A methionine sits on a helix of the target, a bacterial JAB domain-containing protein, with a tyrosine and a tryptophan close by. Together they offer a greasy patch to an 86-residue helical minibinder.

Target sequence: MKDLFDYYEGEQERCGLIIDGAIFETPNVHPDPKEGFEIDAADVVRYIDQIEGIWHTHPGASSVLSGADKAYMEMWPDVSHFIVGLEGITEYKVENGVVLDANHIPR

Starting binder: MERRLSPEERKRRFESIFERFVNHAERILSSEGEVSREAVLEVIDLAQEYIRLYREYAAENDLKEFVEQFREMREYFRRLREKLLQ

Predicted starting complex, target first:
């Protein structure tokens, strides 16, 4: 997933899906895209059985999850979650309702 | 500035959104006629509202109460996709 670094650009959070091992960017439809991300629900439904991961970027910040990120990940326990930050990419997984650091790729 | 909801107001709001989501999803899934994409998008918008509300109050939420509801919504998404591909 090092290719997620190519999406670390701009002042707004970017987001998307991992489908069949490939990065798929989706529009960030959050009302305040500098402060959060939201994947268009139509894309979620279209790809629901194919989603392997969900990713987003933290412009100007680390790959450490926020409280809002943690809540989002808890709602999606069956996929990998990736946050792209200044220092690297952190992968999070959910096991038995608990969000855990699963991997880290330094920049 | 929007007023923050009390715990009881949040619970009613979550329950209302989830109830509306299920009612609309079941209506679409039980339909014998052509399924409107607009109707499906309305159901999806309810799920988005649910997620947005949950994230807004993340530090204050009891996670166990809402994880099950979202899991059910994801199952409805799978069923809705299957219906649309018919």
């Amino acid at each position: 997933m090092k290719d997620l670094f190519d999406y670390y650009e701009g002042e707004q959070e970017r987001c998307g899906l991992i489908i069949d091992g490939a990065i798929f960017e989706t529009p960030n439809v959050h009302p305040d895209p500098k402060e959060g991300f939201e994947i268009d629900a139509a894309d979620v439904v279209r790809y629901i059985d194919q989603i392997e991961g969900i990713w987003h970027t933290h412009p100007g910040a680390s790959s450490v999850l926020s409280g809002a990120d943690k809540a989002y990940m808890e709602m999606w326990p069956d996929v990998s979650h990736f946050i792209v930050g200044l220092e690297g990419i952190t992968e999070y997984k959910v096991e038995n309702g608990v969000v855990l650091d699963a991997n880290h790729i330094p920049r | 500035m929007e007023r923050r909801l009390s715990p009881e107001e949040r619970k009613r709001r979550f329950e209302s959104i989830f109830e509306r989501f299920v009612n609309h999803a079941e209506r679409i899934l039980s339909s014998e006629g052509e399924v409107s994409r607009e109707a499906v998008l309305e159901v999806i918008d309810l799920a988005q509202e649910y997620i947005r509300l949950y994230r807004e109050y993340a530090a204050e939420n009891d996670l166990k109460e809402f994880v099950e509801q979202f899991r059910e919504m994801r199952e409805y998404f799978r069923r809705l996709r299957e219906k649309l591909l018919q």

The methionine is Met75, and its aromatic neighbours are Tyr72 and Trp76. Another target helix presents Ala41 and Val45, while acidic Glu38, Asp49, Glu74 and Asp78 dot the site. The binder meets this surface with its second and third helices.

Each step mutates the baseline, the best binder so far, and only improvements are carried forward. All structures and changes in binding are computed predictions, unconfirmed by measurement.

## Step 1: I44Y

Ile44, on the binder's second helix, rests against target Ala41 and Val45. For the I44Y variant, predicted binding deteriorates. No reliable bound arrangement emerges, so contacts cannot explain the loss, though a tyrosine ring may be awkward to accommodate in this design.

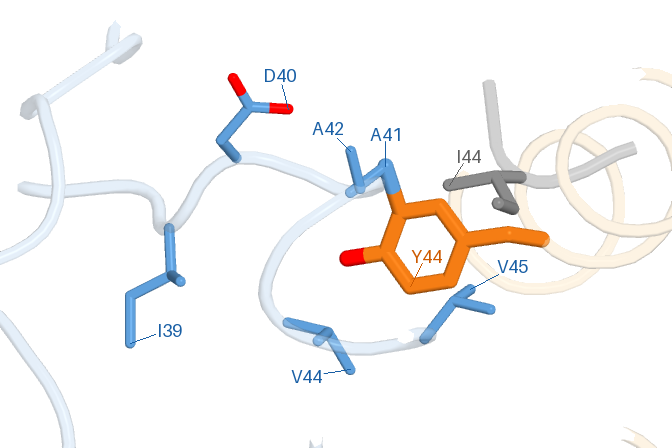
I44Y near target Ala41, Ala42 and Val45, with the old side chain in gray, the new one in orange and target residues in blue. In every panel, a dashed line is a polar contact in that particular model; the text counts only contacts that most of the models share.

## Step 2: R81W

On the third helix, binder Arg81 touches target Val45, hydrogen-bonds to the backbone of Arg46 and forms a salt bridge with Asp49. If R81W is made, binding is expected to be poorer. The variant's placement is uncertain, but tryptophan plausibly lacks the charge and flexible reach that suit this spot.

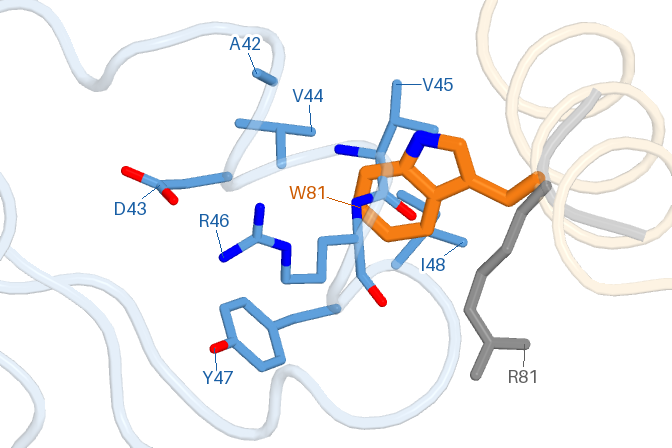
R81W laid onto the earlier design's pose, near target Val45, Arg46 and Ile48.

## Step 3: Y54F

Binder Tyr54, on the second helix, lies against target Ala71 and Met75 and hydrogen-bonds to Glu74. Once Y54F removes its hydroxyl, the binder is predicted to bind about as before. Phenylalanine keeps the packing without the hydrogen bond, suggesting that the ring does most of the work. The baseline retains tyrosine.

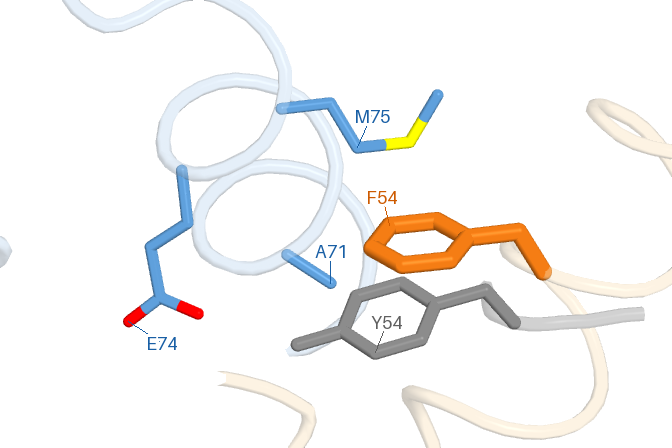
Y54F beside target Ala71, Glu74 and Met75.

## Step 4: F66L and R74E

Both positions are on the binder's third helix. Phe66 only grazes target Met75, while Arg74 leans on Trp76 and pairs with Asp78. For the double variant, computed binding deteriorates, with no dependable picture of the complex. Glutamate near the target's Asp78 could be repelled, although neither mutation is tested alone.

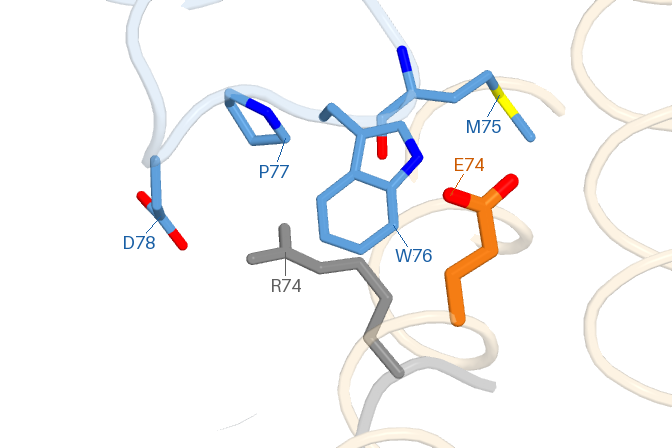
R74E laid onto the earlier design's pose, near target Trp76, Pro77 and Asp78.

## Step 5: I51V and V67L

Ile51, on the binder's second helix, contacts target Tyr72, and Val67, on the third, just brushes target Glu74. If I51V and V67L are made together, binding is predicted to be far better. This becomes the baseline.

Val51 touches both Tyr72 and Met75 of the target, and Leu67 settles against Glu74 and Met75. Elsewhere, binder Lys64 gains a salt bridge to Glu74, and binder Arg74 reaches Pro77. Shortening one side chain while lengthening the other seems to make a better socket for the methionine, but this step cannot divide the credit.

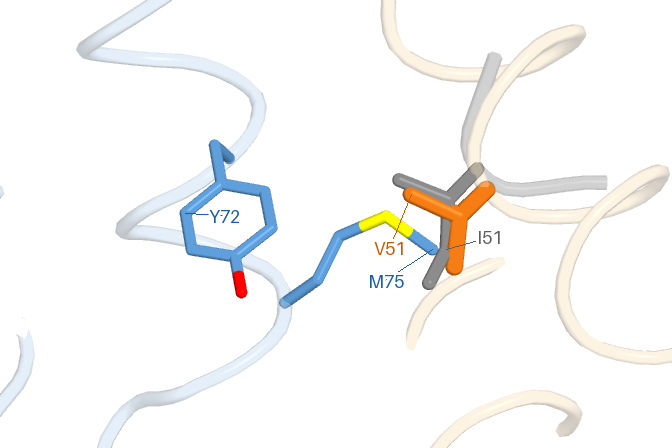
I51V beside target Tyr72 and Met75.

## Step 6: V51L and R78E

Binder Val51 sits against target Tyr72 and Met75. Arg78, on the binder's third helix, lies along target Ile48 and forms a salt bridge with Asp49. Once both mutations are in place, the binder is expected to bind far more loosely, and it has no trustworthy docked position. Leucine might crowd the methionine, glutamate might repel Asp49, or both.

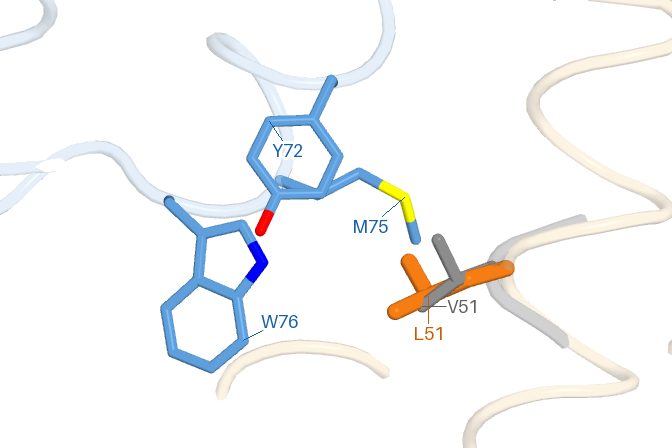
V51L laid onto the earlier design's pose, with target Tyr72, Met75 and Trp76.

## Step 7: Q48L

From the second helix, binder Gln48 hydrogen-bonds to target Glu38 and the backbone of Ile39, while nestling against Glu38 and Ala41. For the Q48L variant, predicted binding deteriorates sharply. No convincing complex results. Leucine is similar in size, but its side chain cannot form hydrogen bonds, so it probably leaves polar target groups without a partner.

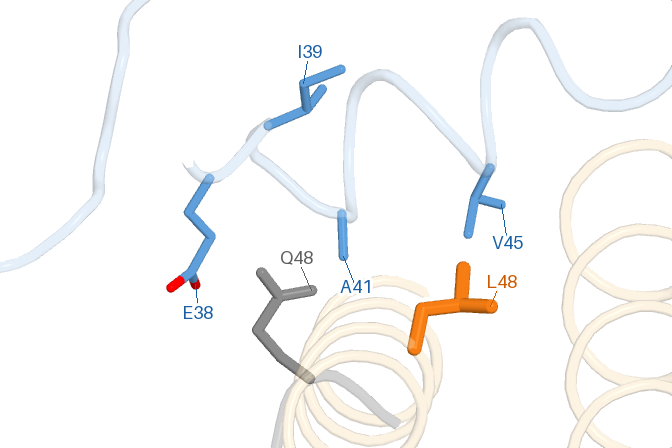
Q48L laid onto the earlier design's pose, near target Glu38, Ile39 and Ala41.

## Step 8: A58P

Ala58, late in the binder's second helix, makes only glancing contact with target Ala71. If A58P is made, binding is expected to be much poorer, and the bound geometry is unresolved. The cause may lie within the binder, since proline lacks the backbone NH that a helix uses for hydrogen bonding.

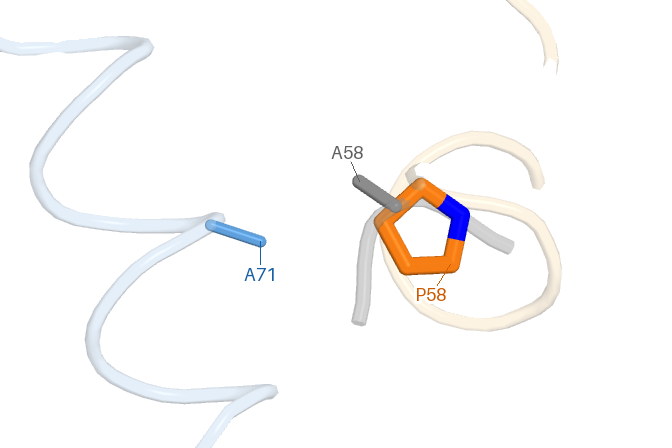
A58P laid onto the earlier design's pose, next to target Ala71.

## Step 9: F70I

Binder Phe70, on the third helix, covers target Met75 and Trp76. Once it becomes isoleucine, the binder is predicted to hold the target far more loosely and cannot be placed with confidence. A shorter, branched side chain probably cannot replace the broad aromatic face against this patch.

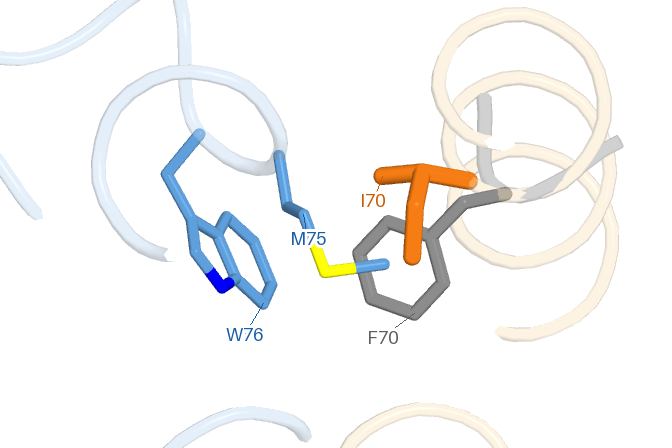
F70I laid onto the earlier design's pose, against target Met75 and Trp76.

## Step 10: L67R

Binder Leu67 presses against target Glu74 and Met75. For the L67R variant, computed binding falls steeply, leaving no reliable contacts to inspect. Arginine could in principle pair with Glu74, but the position seems to need nonpolar packing beside the methionine more than a complementary charge.

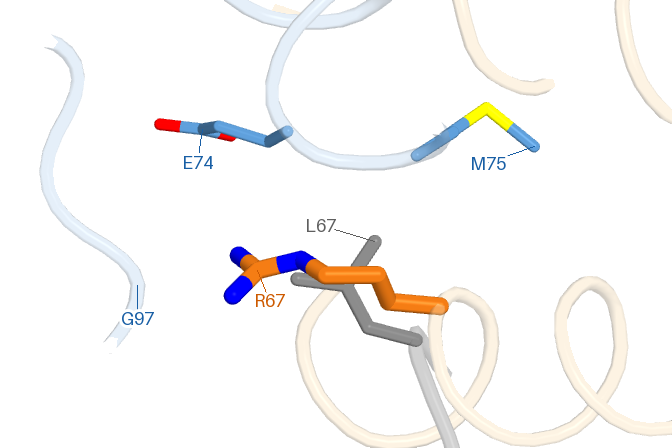
L67R with target Glu74, Met75 and Gly97.

## Step 11: R74V and R81W

In this baseline, binder Arg74 hydrogen-bonds to the backbone of target Met75 and rests on Trp76 and Pro77. Binder Arg81 bonds to the backbone of target Arg46. If both are replaced, binding is expected to be far poorer. The model settles on no clear complex. Neither new side chain is likely to reproduce arginine's long reach to the backbone, though their shares of the loss are unknown.

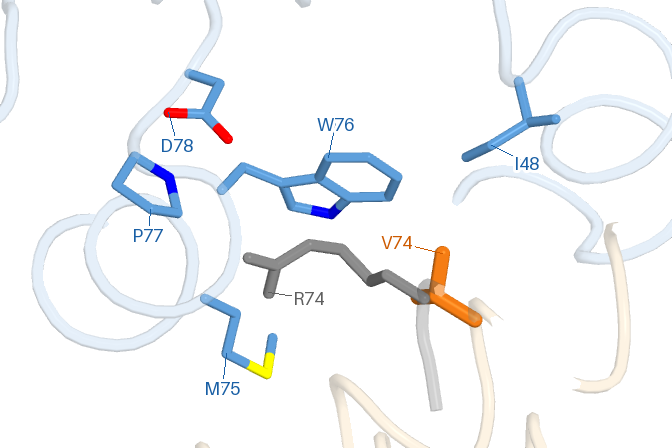
R74V near target Met75, Trp76, Pro77 and Asp78.

## Step 12: I44D and R78G

Binder Ile44 contacts target Ala41, Ala42 and Val45, while binder Arg78 meets Ile48 and pairs with Asp49. Once I44D and R78G are introduced, predicted binding is much looser, with no credible docking. Either could be responsible: aspartate brings charge to a nonpolar patch, and glycine removes a salt-bridging side chain while tending to destabilize helices.

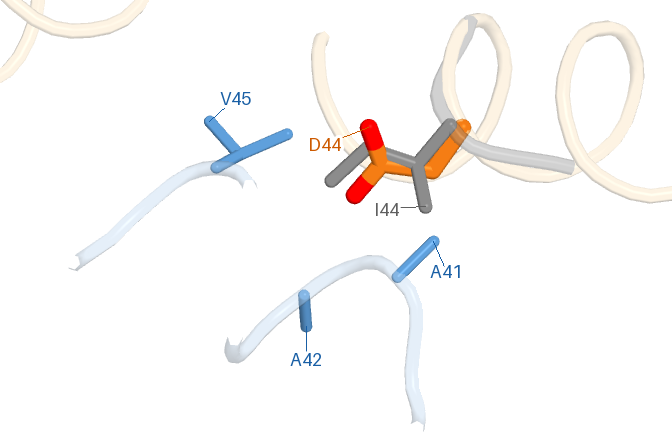
I44D laid onto the earlier design's pose, facing target Ala41, Ala42 and Val45.

## Step 13: F77L

Phe77, on the binder's third helix, leans on target Val45. For the F77L variant, predicted binding improves greatly, making it the new baseline.

Leu77 still touches Val45, and the new contacts appear elsewhere. Binder Tyr54 now lies against target Glu74, and binder Arg81 against Val45 and Arg46. The smaller side chain may let the binder's helices seat more closely.

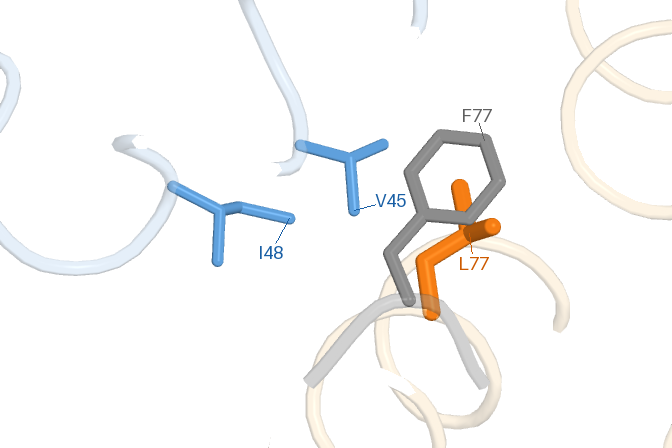
F77L beside target Val45 and Ile48.

## Step 14: Q48N

Binder Gln48 now hydrogen-bonds to target Glu38 and the backbones of Ile39 and Ala41, and rests against Asp40 and Ala41. If Q48N is made, binding is expected to be poorer.

Asparagine bonds to Asp40 and keeps the Ala41 interactions, but loses the bonds to Glu38 and Ile39. Binder Tyr54 also loses its packing against Glu74. The same amide, on a side chain one carbon shorter, apparently cannot span this target loop.

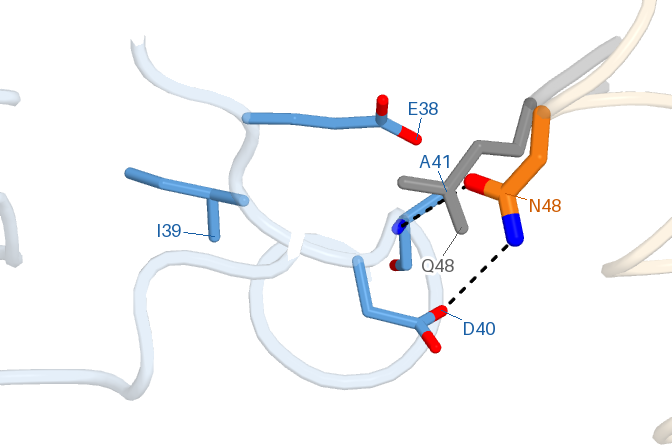
Q48N alongside target Glu38, Ile39, Asp40 and Ala41.

## Step 15: R55V

Arg55, on the binder's second helix, hydrogen-bonds to the backbones of target Phe37 and Ala68 and lies across Ala71 and Tyr72. Once R55V is introduced, the binder is predicted to bind much as before, so the baseline stands.

Valine touches Ala68, Ala71 and Tyr72, while the hydrogen bonds disappear, as does binder Tyr54's packing against Glu74. Nonpolar contact may be enough here.

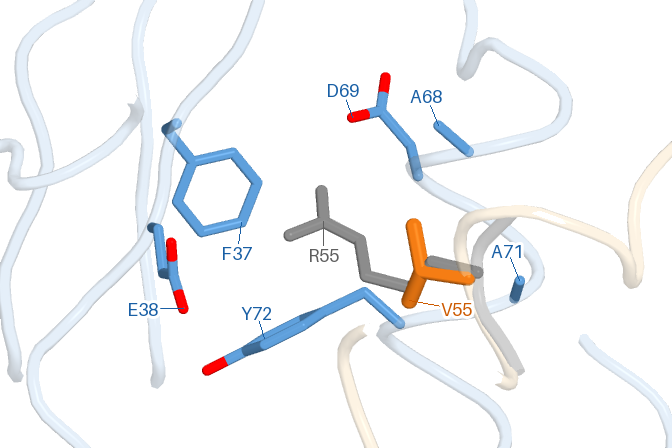
R55V among target Phe37, Ala68, Ala71 and Tyr72.

## Step 16: I44Y and R55V

Binder Ile44 covers target Ala41, Ala42 and Val45, and binder Arg55 again starts with its backbone bonds and its contacts to Ala71 and Tyr72. For this double variant, computed binding stays roughly unchanged, and neither mutation is kept.

Val55 packs as in the previous step, while Tyr44 shifts to target Val44, Val45 and Ile48. Binder Leu41 gains contact with Ala42, and binder Arg81 with Ile48. These gains may offset the loss of Gln48's bond to target Ala41, along with Tyr54's packing and Lys64's salt bridge at target Glu74.

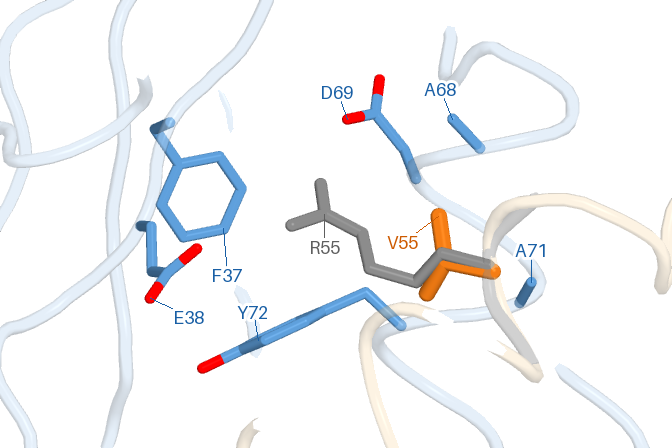
R55V in the double variant, near target Ala68, Ala71 and Tyr72.

## Step 17: I44Y and Q48N

These binder positions are a helical turn apart, with Ile44 on target Ala41, Ala42 and Val45, and Gln48 bonded to Glu38, Ile39 and Ala41. If both mutations are made, binding is predicted to be far poorer.

Tyr44 touches Ala41 and Val45, but Asn48 only skims the target from Glu38 to Ala41, and binder Tyr54 loses its packing against Glu74. Perhaps the bulky ring holds the shortened amide away from its partners.

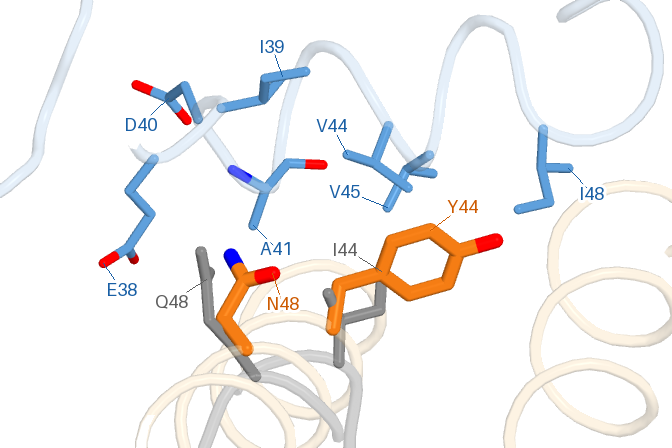
Q48N and I44Y with target Glu38, Ile39, Asp40, Ala41 and Val45.

## Step 18: I44Y

This time binder Ile44, resting on target Ala41, Ala42 and Val45, is the only change to the current baseline. Once it becomes tyrosine, the binder is expected to bind much more loosely.

Tyr44 contacts only Val45. Binder Leu41 picks up Ala42, but Gln48 loses its bonds to target Glu38 and Ala41, and Tyr54 its packing against target Glu74. Tyrosine seems to disturb its neighbours in a context-dependent way, since alongside R55V it finds different packing and is tolerated.

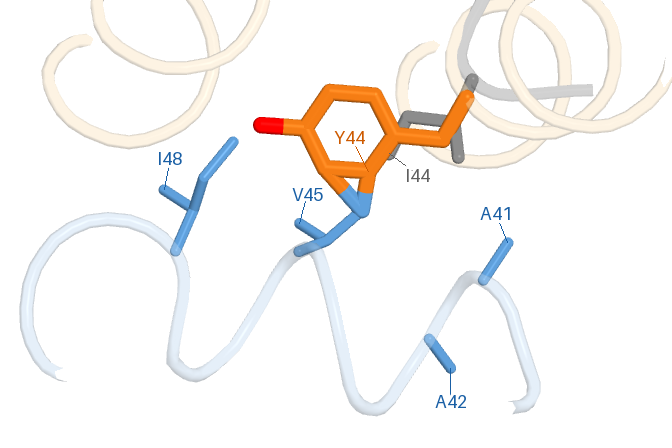
I44Y near target Ala41, Ala42, Val45 and Ile48.

## Step 19: L67V

Binder Leu67 touches target Glu74 and Met75, and L67V restores the starting residue. For this variant, predicted binding deteriorates greatly.

Valine reaches Glu74 but not Met75. Binder Gln48 also loses its bond to Ala41, and binder Arg81 its contact with Val45. This isolates one mutation from step 5 and suggests that leucine's extra reach matters, while the contribution of I51V remains unknown.

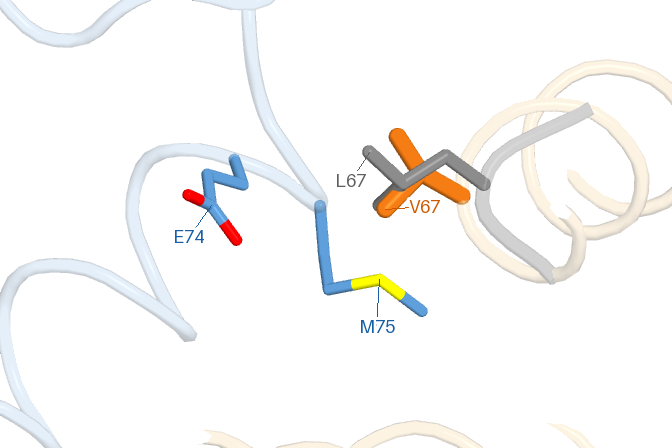
L67V beside target Glu74 and Met75.

## What this target wants

The best design is the baseline from step 13. It carries I51V, V67L and F77L, and is predicted to bind far better than the starting binder, with a confidently modelled interface.

Final binder: MERRLSPEERKRRFESIFERFVNHAERILSSEGEVSREAVLEVIDLAQEYVRLYREYAAENDLKEFLEQFREMREYLRRLREKLLQ

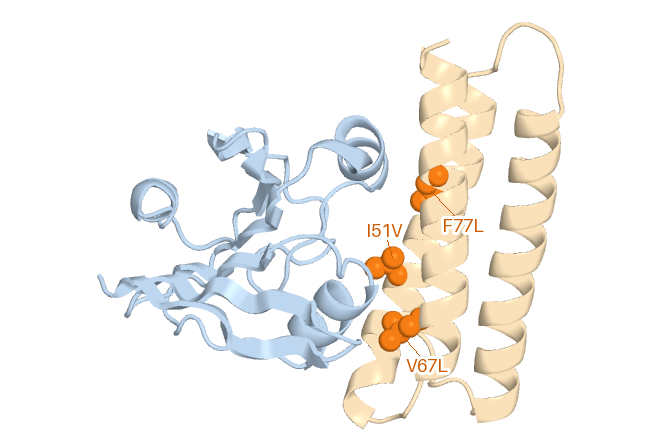
The whole final complex, with the target in pale blue, the binder in pale orange and the side chains changed by I51V, V67L and F77L as orange spheres.

The predictions favor a closely fitted nonpolar socket around target Met75, built from binder Tyr50, Val51, Tyr54, Leu67 and Phe70. Position 67 does best with leucine, and position 70 with its aromatic ring. Valine works at 51 in the company of Leu67, and the hydroxyl at 54 appears optional.

Against target Val45, they favor medium-sized aliphatic side chains: isoleucine at binder position 44 and leucine at 77. The loop around target Glu38 calls for both the amide and the length of binder Gln48, whereas position 55 accepts either arginine or valine. Binder Arg74, Arg78 and Arg81 supply long, positive side chains that reach the target's backbone and acidic groups, although only Arg81 is tested alone.

The changes to avoid, by these predictions, are charge in the nonpolar patches, acidic residues facing the target's aspartates, proline in the second helix and, in most backgrounds, tyrosine at position 44.